# A minibinder against a YdhG-like protein

The target was a YdhG-like domain-containing protein from Chloroflexota. Its site combined a partly hydrophobic strand surface with short helices and loops bearing polar and charged groups.

Target sequence: MNIDKFLENFSPKIQSLSNEVRRLILTTLPKAVEEIDISSNLIGYGITPGLKGTVFTLMPTKNHVTIGFYKGTELEDPHKLLTGTGKVHRHVKVKNIEQLSSFALINLVEEAVGAIKLRVECSMEK

Starting binder, 82 residues: SLEELFERGGLENRDPFLREIYEKVRRILSAGEPDRALAEDVLEEAEDKKEIVEIFSGFAAVIEILAFMIEILRDYLRRHPQ

In silico complex, binder last:
């Protein structure tokens, strides 16, 4: 299954918003492994295949697109965008394209990518 | 059994993260020597996956399988102290 087929069951608005979220993620993590998990109704984005390498999840719903942050409990979140009650996972609900231009959200996405990139870069330099 | 629950749920080919965790649990249980470090690692992974499923889909069958594997791994760790 490809991304277009995964998204086609959602409204045109949610399809467009999902693709804009995808663009943000792939701009900040260009070599992401992108994996569709149909039974969980989400797309995972990570540095390696599987959950342990995951940085973001993307879950379309009828009314918004949720960006999940694996290990989001460990991220600096000065604008308090992250919600959720889990031990490791946090998320942000994106309801419109204007939210994706928010400095606060872009910075949070960049911080999550920065944390993973630093770990990978340290491993590669050895 | 865990295998029956996993197959009955129809999940083995639809959730690659769940399948990976399941295969690791099977390897741990079938190994000739205890591997406490791997069991601890897989337990953490299963707990994290269960949390993600609870947040995003709430898919009860997947949550049930993960809860069962978590209990198997906890029992395994109790039986193989450091």
């Amino acid at each position: 299954m490809n991304i277009d087929k995964f998204l086609e069951n959602f409204s045109p608005k949610i399809q467009s918003l999902s693709n804009e979220v995808r663009r943000l993620i792939l701009t900040t993590l260009p070599k992401a492994v992108e994996e569709i998990d149909i039974s969980s109704n989400l797309i995972g984005y990570g540095i390696t295949p599987g959950l342990k390498g995951t940085v973001f999840t993307l879950m379309p719903t009828k009314n918004h697109v949720t960006i999940g942050f694996y290990k989001g409990t460990e991220l600096e979140d000065p604008h308090k965008l992250l919600t959720g009650t889990g031990k490791v996972h946090r998320h942000v609900k994106v309801k419109n394209i204007e939210q994706l231009s928010s400095f606060a959200l872009i910075n949070l996405v960049e911080e999550a990518v920065g944390a993973i990139k630093l770990r990978v870069e340290c491993s590669m330099e050895k | 059994s865990l295998e029956e629950l996993f197959e009955r749920g129809g999940l083995e080919n639809r959730d690659p993260f769940l399948r990976e965790i399941y295969e690791k649990v099977r390897r741990i249980l079938s190994a000739g020597e205890p591997d406490r470090a791997l069991a601890e690692d897989v337990l953490e992974e299963a707990e994290d996956k269960k949390e993600i499923v609870e947040i995003f889909s709430g898919f009860a069958a997947v949550i049930e399988i993960l809860a069962f594997m978590i209990e198997i791994l906890r029992d395994y760790l109790r039986r193989h102290p450091q």

The binder's third helix made most of the contacts, reaching from target Leu51 and Lys52 past Tyr70 and His89 to Leu42 and Met59. Two binder loops met target Ser39. All structures and outcomes here were computational predictions, assessed at the binding interface, and none was measured.

## The polar residues of helix 3 and nearby loops

The D48I/V53Q/F59N variant was predicted to lose affinity relative to the starting design. Binder Asp48 had hydrogen-bonded to target Tyr70 and rested against Val88, while Val53 grazed target Ser40 and loop residue Phe59 lay against target Ser39. Isoleucine cannot make that hydrogen bond, a possible cost, but the variant had no reliable pose. The starting design remained the current lead.

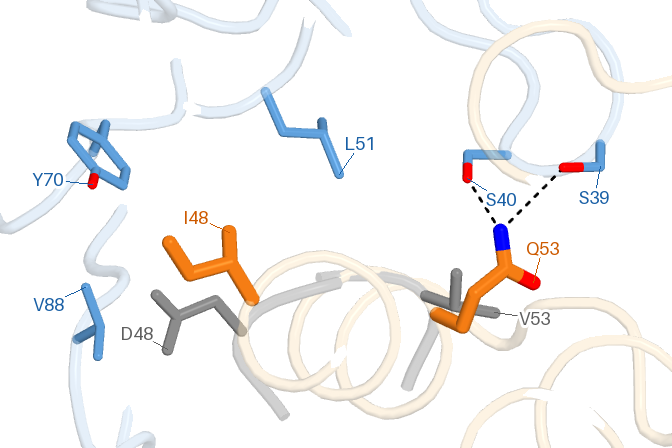
D48I/V53Q near target Ser40, Tyr70 and Val88, with old side chains gray, new ones orange and target residues blue. In every panel, a dashed line is a polar contact in that particular model; only those that persist from model to model count as bonds in the text.

Against the current lead, E51S/S57Y was modelled to bind more weakly. Binder Glu51 had hydrogen-bonded to the backbone of target Lys87, Val88 and His89, and binder Ser57 had sat against target Ser40. The new placement was uncertain. Serine may have been too short to reach that backbone, or tyrosine too bulky at position 57.

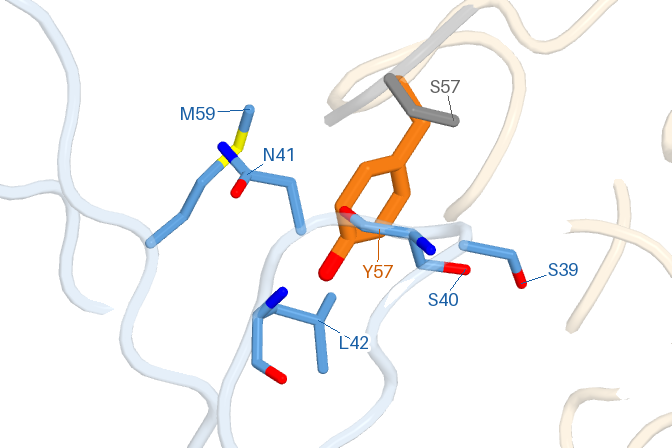
S57Y laid onto the earlier design's pose, near target Ser40, Leu42 and Met59.

For K49M/F59W, the prediction was looser binding. Binder Lys49 had formed a salt bridge with target Asp37 and a hydrogen bond with Ser40. Methionine removed the charged group behind both, while tryptophan added bulk to the loop beside target Ser39. Either could have hurt, and no dependable structure separated them.

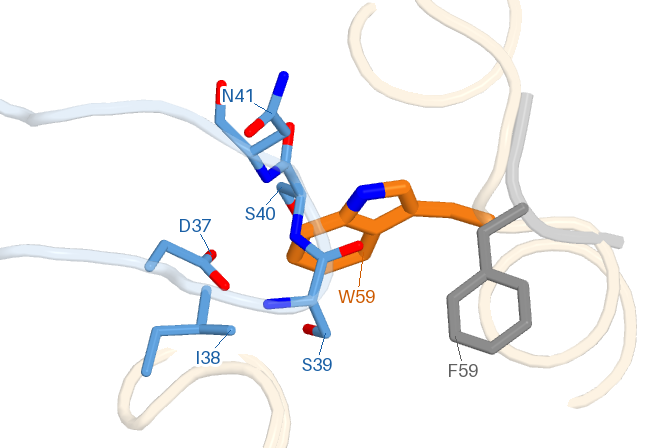
F59W overlaid on the earlier design's pose, beside target Asp37, Ser39 and Ser40.

The E45K/E51N variant lost predicted affinity. Binder Glu45 had leaned on target Leu51 and Lys52, so lysine there may have introduced repulsion between positive charges. At binder position 51, asparagine offered less reach toward the target backbone and no negative charge. Both explanations stayed tentative because the variant could not be placed with confidence.

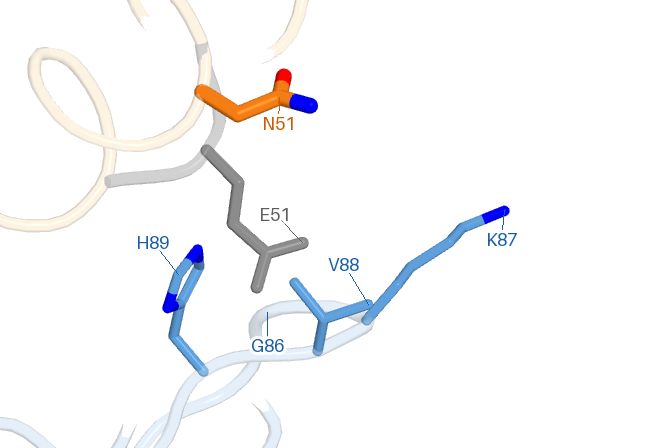
E51N beside target Gly86, Lys87, Val88 and His89.

Compared with the current lead, D41P/E51R was expected to bind more weakly, and its position on the target was unresolved. Proline removed the binder carboxylate that had paired with target Lys52, and may have distorted helix 3. Arginine's side chain, a hydrogen-bond donor, was probably a poor substitute for Glu51 as an acceptor from the target backbone.

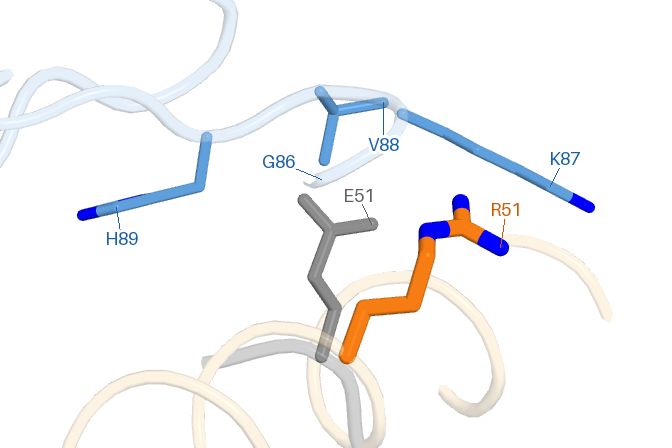
E51R laid onto the earlier design's pose, next to target Lys87, Val88 and His89.

The computed outcome for R14V/E44L/E45L was a looser binder. Binder Arg14, in a loop, had only brushed target Asp37, Ile38 and Ser39, and binder Glu44 had just reached target Lys71. No trustworthy pose emerged. Replacing both glutamates with leucine may have weakened the attraction to target Lys52 and Lys71, which can act even without close contact.

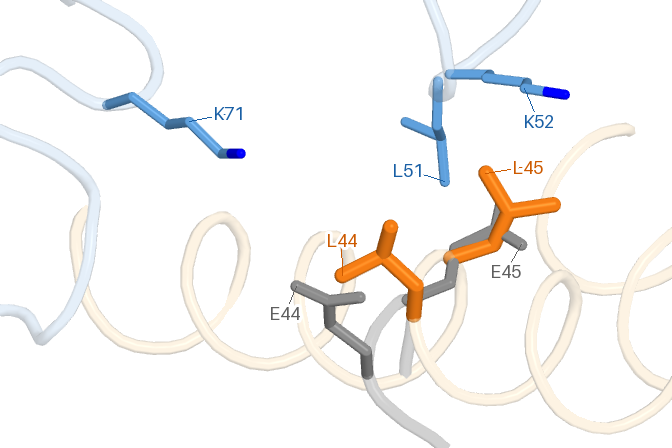
E44L/E45L near target Leu51, Lys52 and Lys71.

## Helix 3 against the strand surface

The E45R/F56I/S57E variant was predicted to lose affinity. Binder Phe56 had nestled among target Leu42, Met59, Thr66 and His89, a patch that isoleucine would probably cover less fully. The other swaps introduced a positive charge near target Lys52 and a longer, charged side chain near target Ser40. With the binding mode uncertain, no single swap could be blamed.

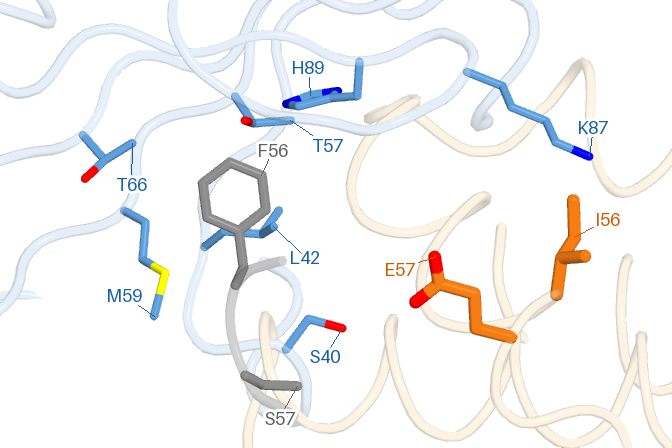
F56I/S57E superimposed on the earlier design's pose, with target Ser40, Leu42, Met59, Thr66 and His89.

Set against the current lead, R14L/D48L/K49I was modelled as weaker. Three charged binder residues became hydrophobic, removing the groups through which Asp48 had bonded to target Tyr70 and Lys49 to target Asp37 and Ser40. The variant found no convincing placement. Added hydrophobic surface seemed a poor exchange for those polar pairings.

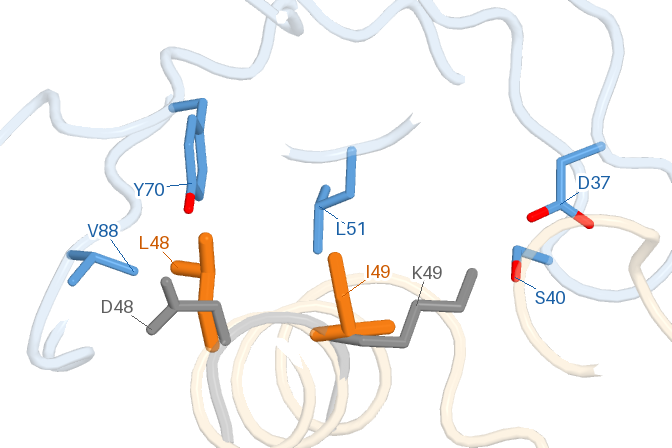
D48L/K49I laid onto the earlier design's pose, near target Asp37, Ser40, Tyr70 and Val88.

For I52D/F56L, the expected result was looser binding. Binder Ile52 had lain against target Leu51 and His89, where burying an aspartate would probably be costly because its charge prefers water. Leucine also removed the broad aromatic face at binder position 56. The predicted complex was too uncertain to confirm either explanation.

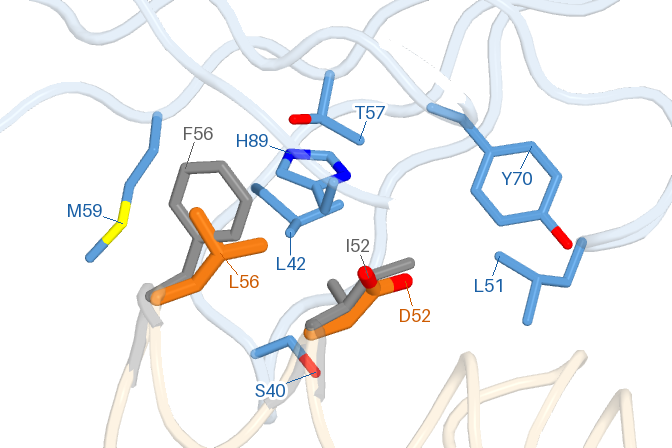
I52D/F56L overlaid on the earlier design's pose, among target Leu42, Leu51, Met59 and His89.

The I52L/F56Y variant made a large gain in predicted affinity and became the current lead. Binder Leu52 kept the contact with target His89 but met Leu42 in place of Leu51. Binder Tyr56 stayed against target Met59 and traded the other Phe56 contacts for packing and a hydrogen bond with target His91.

Elsewhere, binder Pro16 settled against target Ile36 and Asp37, and binder Glu20 hydrogen-bonded to the backbone of target Gly50. Keeping one residue aliphatic and the other aromatic while adjusting their shapes may have seated the whole binder better. Neither swap was tested alone, and both were carried forward.

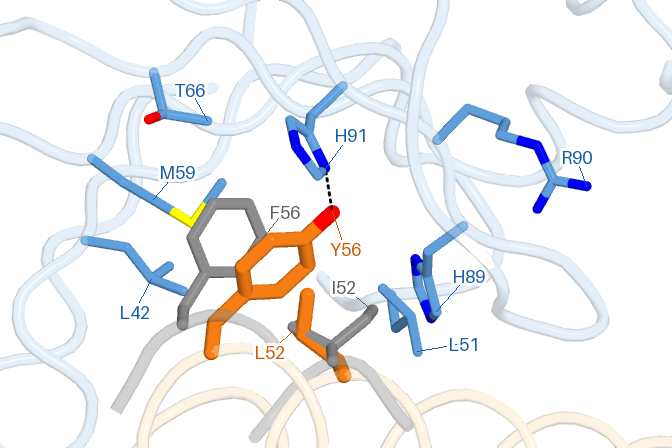
I52L/F56Y with target Leu42, Leu51, Met59, His89 and His91.

Relative to this new lead, E20Q/Y56F/S57A was predicted to bind more weakly. Binder Phe56 returned to target Leu42 and Thr66 and gave up His91, while Ala57 lost the contact with target Ser40. In helix 2, Gln20 replaced a like-charge encounter with target Glu35 by a hydrogen bond. Binder Pro16 left target Asp37, although other contacts formed at target Ser39 and His89. The two lost hydroxyls may have outweighed those gains.

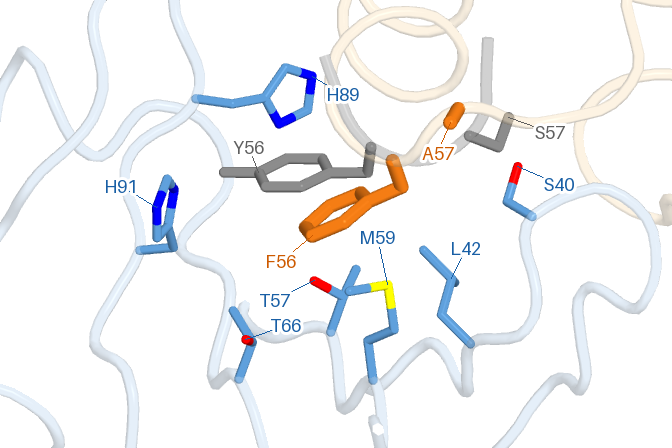
Y56F/S57A near target Ser40, Leu42, Met59, Thr66 and His91.

## Helix 2, the loops and their helix 3 neighbours

The computed outcome for R14K/E20N was binding on par with the current lead, which was retained. Binder Arg14 had made backbone-to-backbone hydrogen bonds with target Ile38 and Ser39, whereas Lys14 only skimmed Ile38. Binder Asn20 lost touch with target Pro49 and Gly50, and Tyr56 with target His91. Removing the negative charge near target Glu35, together with new contacts at target Asp37, Ser39 and Ser40, may have compensated.

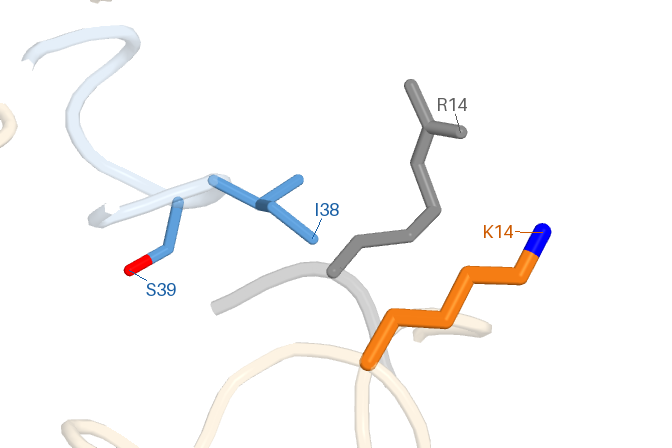
R14K beside target Ile38 and Ser39.

The F17I/E44D variant suffered a large loss of predicted affinity. Binder Phe17, in helix 2, had spread across target Glu35, Gly50 and Leu51, but isoleucine only grazed Asp37 and Gly50. In the current lead, Glu44 had formed salt bridges with target Lys52 and Lys71, whereas aspartate scarcely reached Lys52.

Both replacements therefore appeared too short, despite keeping hydrophobicity or charge. The backbone bonds of binder Arg14 and the contact of Pro16 with target Ile36 also disappeared, and new contacts at target Ser39 and Ser40 did not make up the difference.

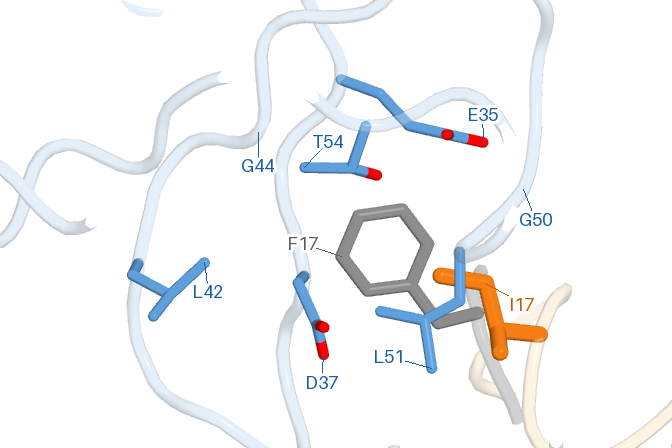
F17I among target Glu35, Asp37, Gly50 and Leu51.

Against the current lead, F17H/D48L/L52T was modelled to bind far more weakly, with no credible pose. Histidine put a smaller, polar ring where binder Phe17 had met target Leu51. Leucine could not keep the Asp48 hydrogen bond to target Tyr70, and threonine offered less hydrophobic surface than Leu52 to target Leu42 and His89. Any of these mismatches could have contributed.

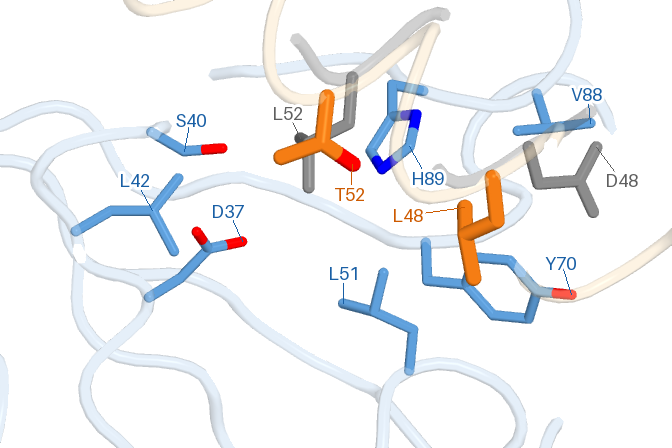
D48L/L52T near target Leu42, Tyr70, Val88 and His89.

For D15S/I55E, the prediction was a looser binder. Binder loop residue Asp15 had hydrogen-bonded to target Ser39 while sitting near the like charge of target Asp37. Serine bonded to Asp37 instead, and binder Phe17 and Lys49 gained contacts, but binder Arg14 lost its backbone bonds and Pro16 left target Ile36. Position 55 in helix 3 stayed marginal, near target His89. Relieving a local repulsion may have come at the expense of the loop's fit.

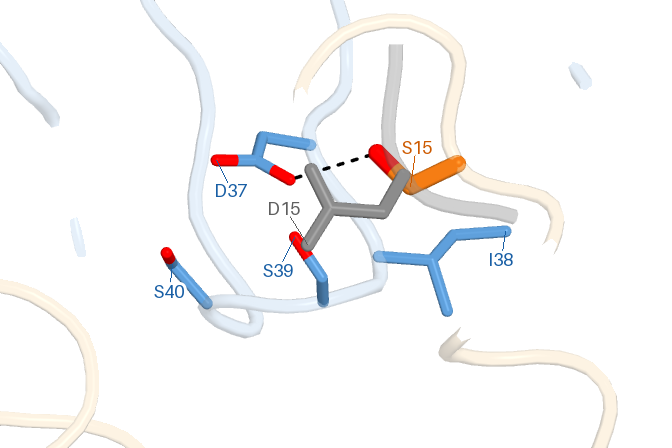
D15S beside target Asp37, Ile38, Ser39 and Ser40.

The F6Y/R14K/F59N variant gained predicted affinity and became the current lead. Binder Lys14 kept the backbone bonds to target Ile38 and Ser39 and added packing against Ile38. Binder Asn59 hydrogen-bonded to the backbone of target Ser39, plausibly suiting this polar edge better than phenylalanine. Binder Lys49 regained its bond to target Ser40, while Glu20 lost its bond to target Gly50.

Position 6, in helix 1, made no lasting target contact before or after, so contacts could not explain any role it had. R14K and F59N had each appeared in a variant that brought no gain, and no swap could be credited alone.

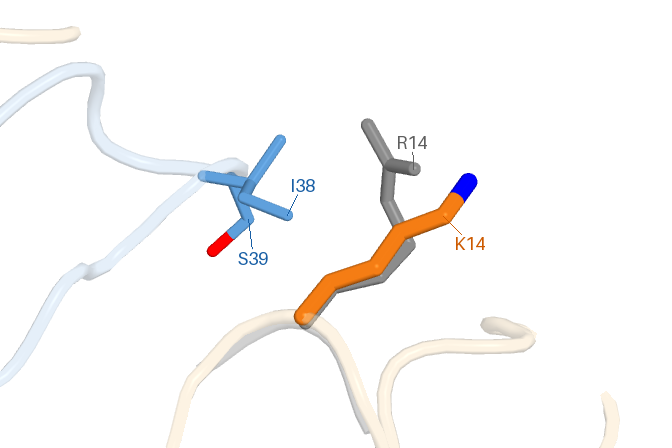
R14K with target Ile38 and Ser39.

## The whole interface

The best design carried F6Y/R14K/I52L/F56Y/F59N. Its interface was modelled with confidence, and it was predicted to bind far more tightly than the starting design.

Final sequence: SLEELYERGGLENKDPFLREIYEKVRRILSAGEPDRALAEDVLEEAEDKKELVEIYSGNAAVIEILAFMIEILRDYLRRHPQ

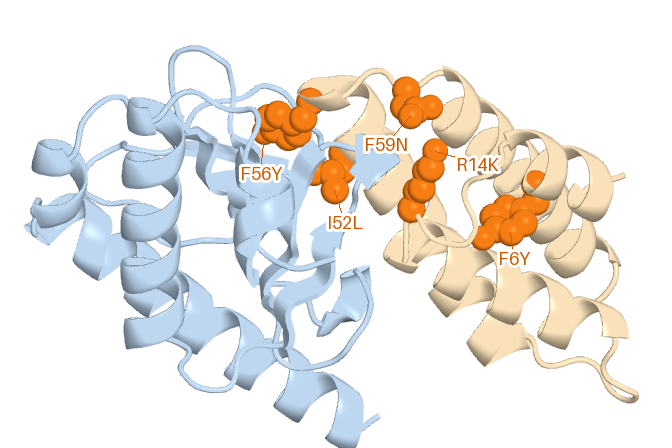
The final complex, with the target pale blue, the binder pale orange and side chains that differ from the start as orange spheres.

The predictions favored a binder with leucine at position 52 against target Leu42 and His89, together with tyrosine at 56 against Met59 and His91, and phenylalanine at 17 over Gly50 and Leu51. Around these they favored matched polar partners: binder Asp41 and Glu44 for target Lys52 and Lys71, Asp48 for target Tyr70, Lys49 for target Asp37, and Glu51 for the target backbone from Lys87 to His89. Along target Ile36 to Ser40, the preferred combination was binder Lys14, Asp15, Pro16, Ser57 and Asn59, which supplied close packing and hydrogen bonds.

Because swaps always came in groups, the evidence for any one position remained indirect. Overall, the predictions favored avoiding hydrophobic replacements for the paired charges, positive residues near the target's lysines, smaller side chains at binder positions 17, 44 and 56, polar ones at 52, and the loss of glutamate at 51.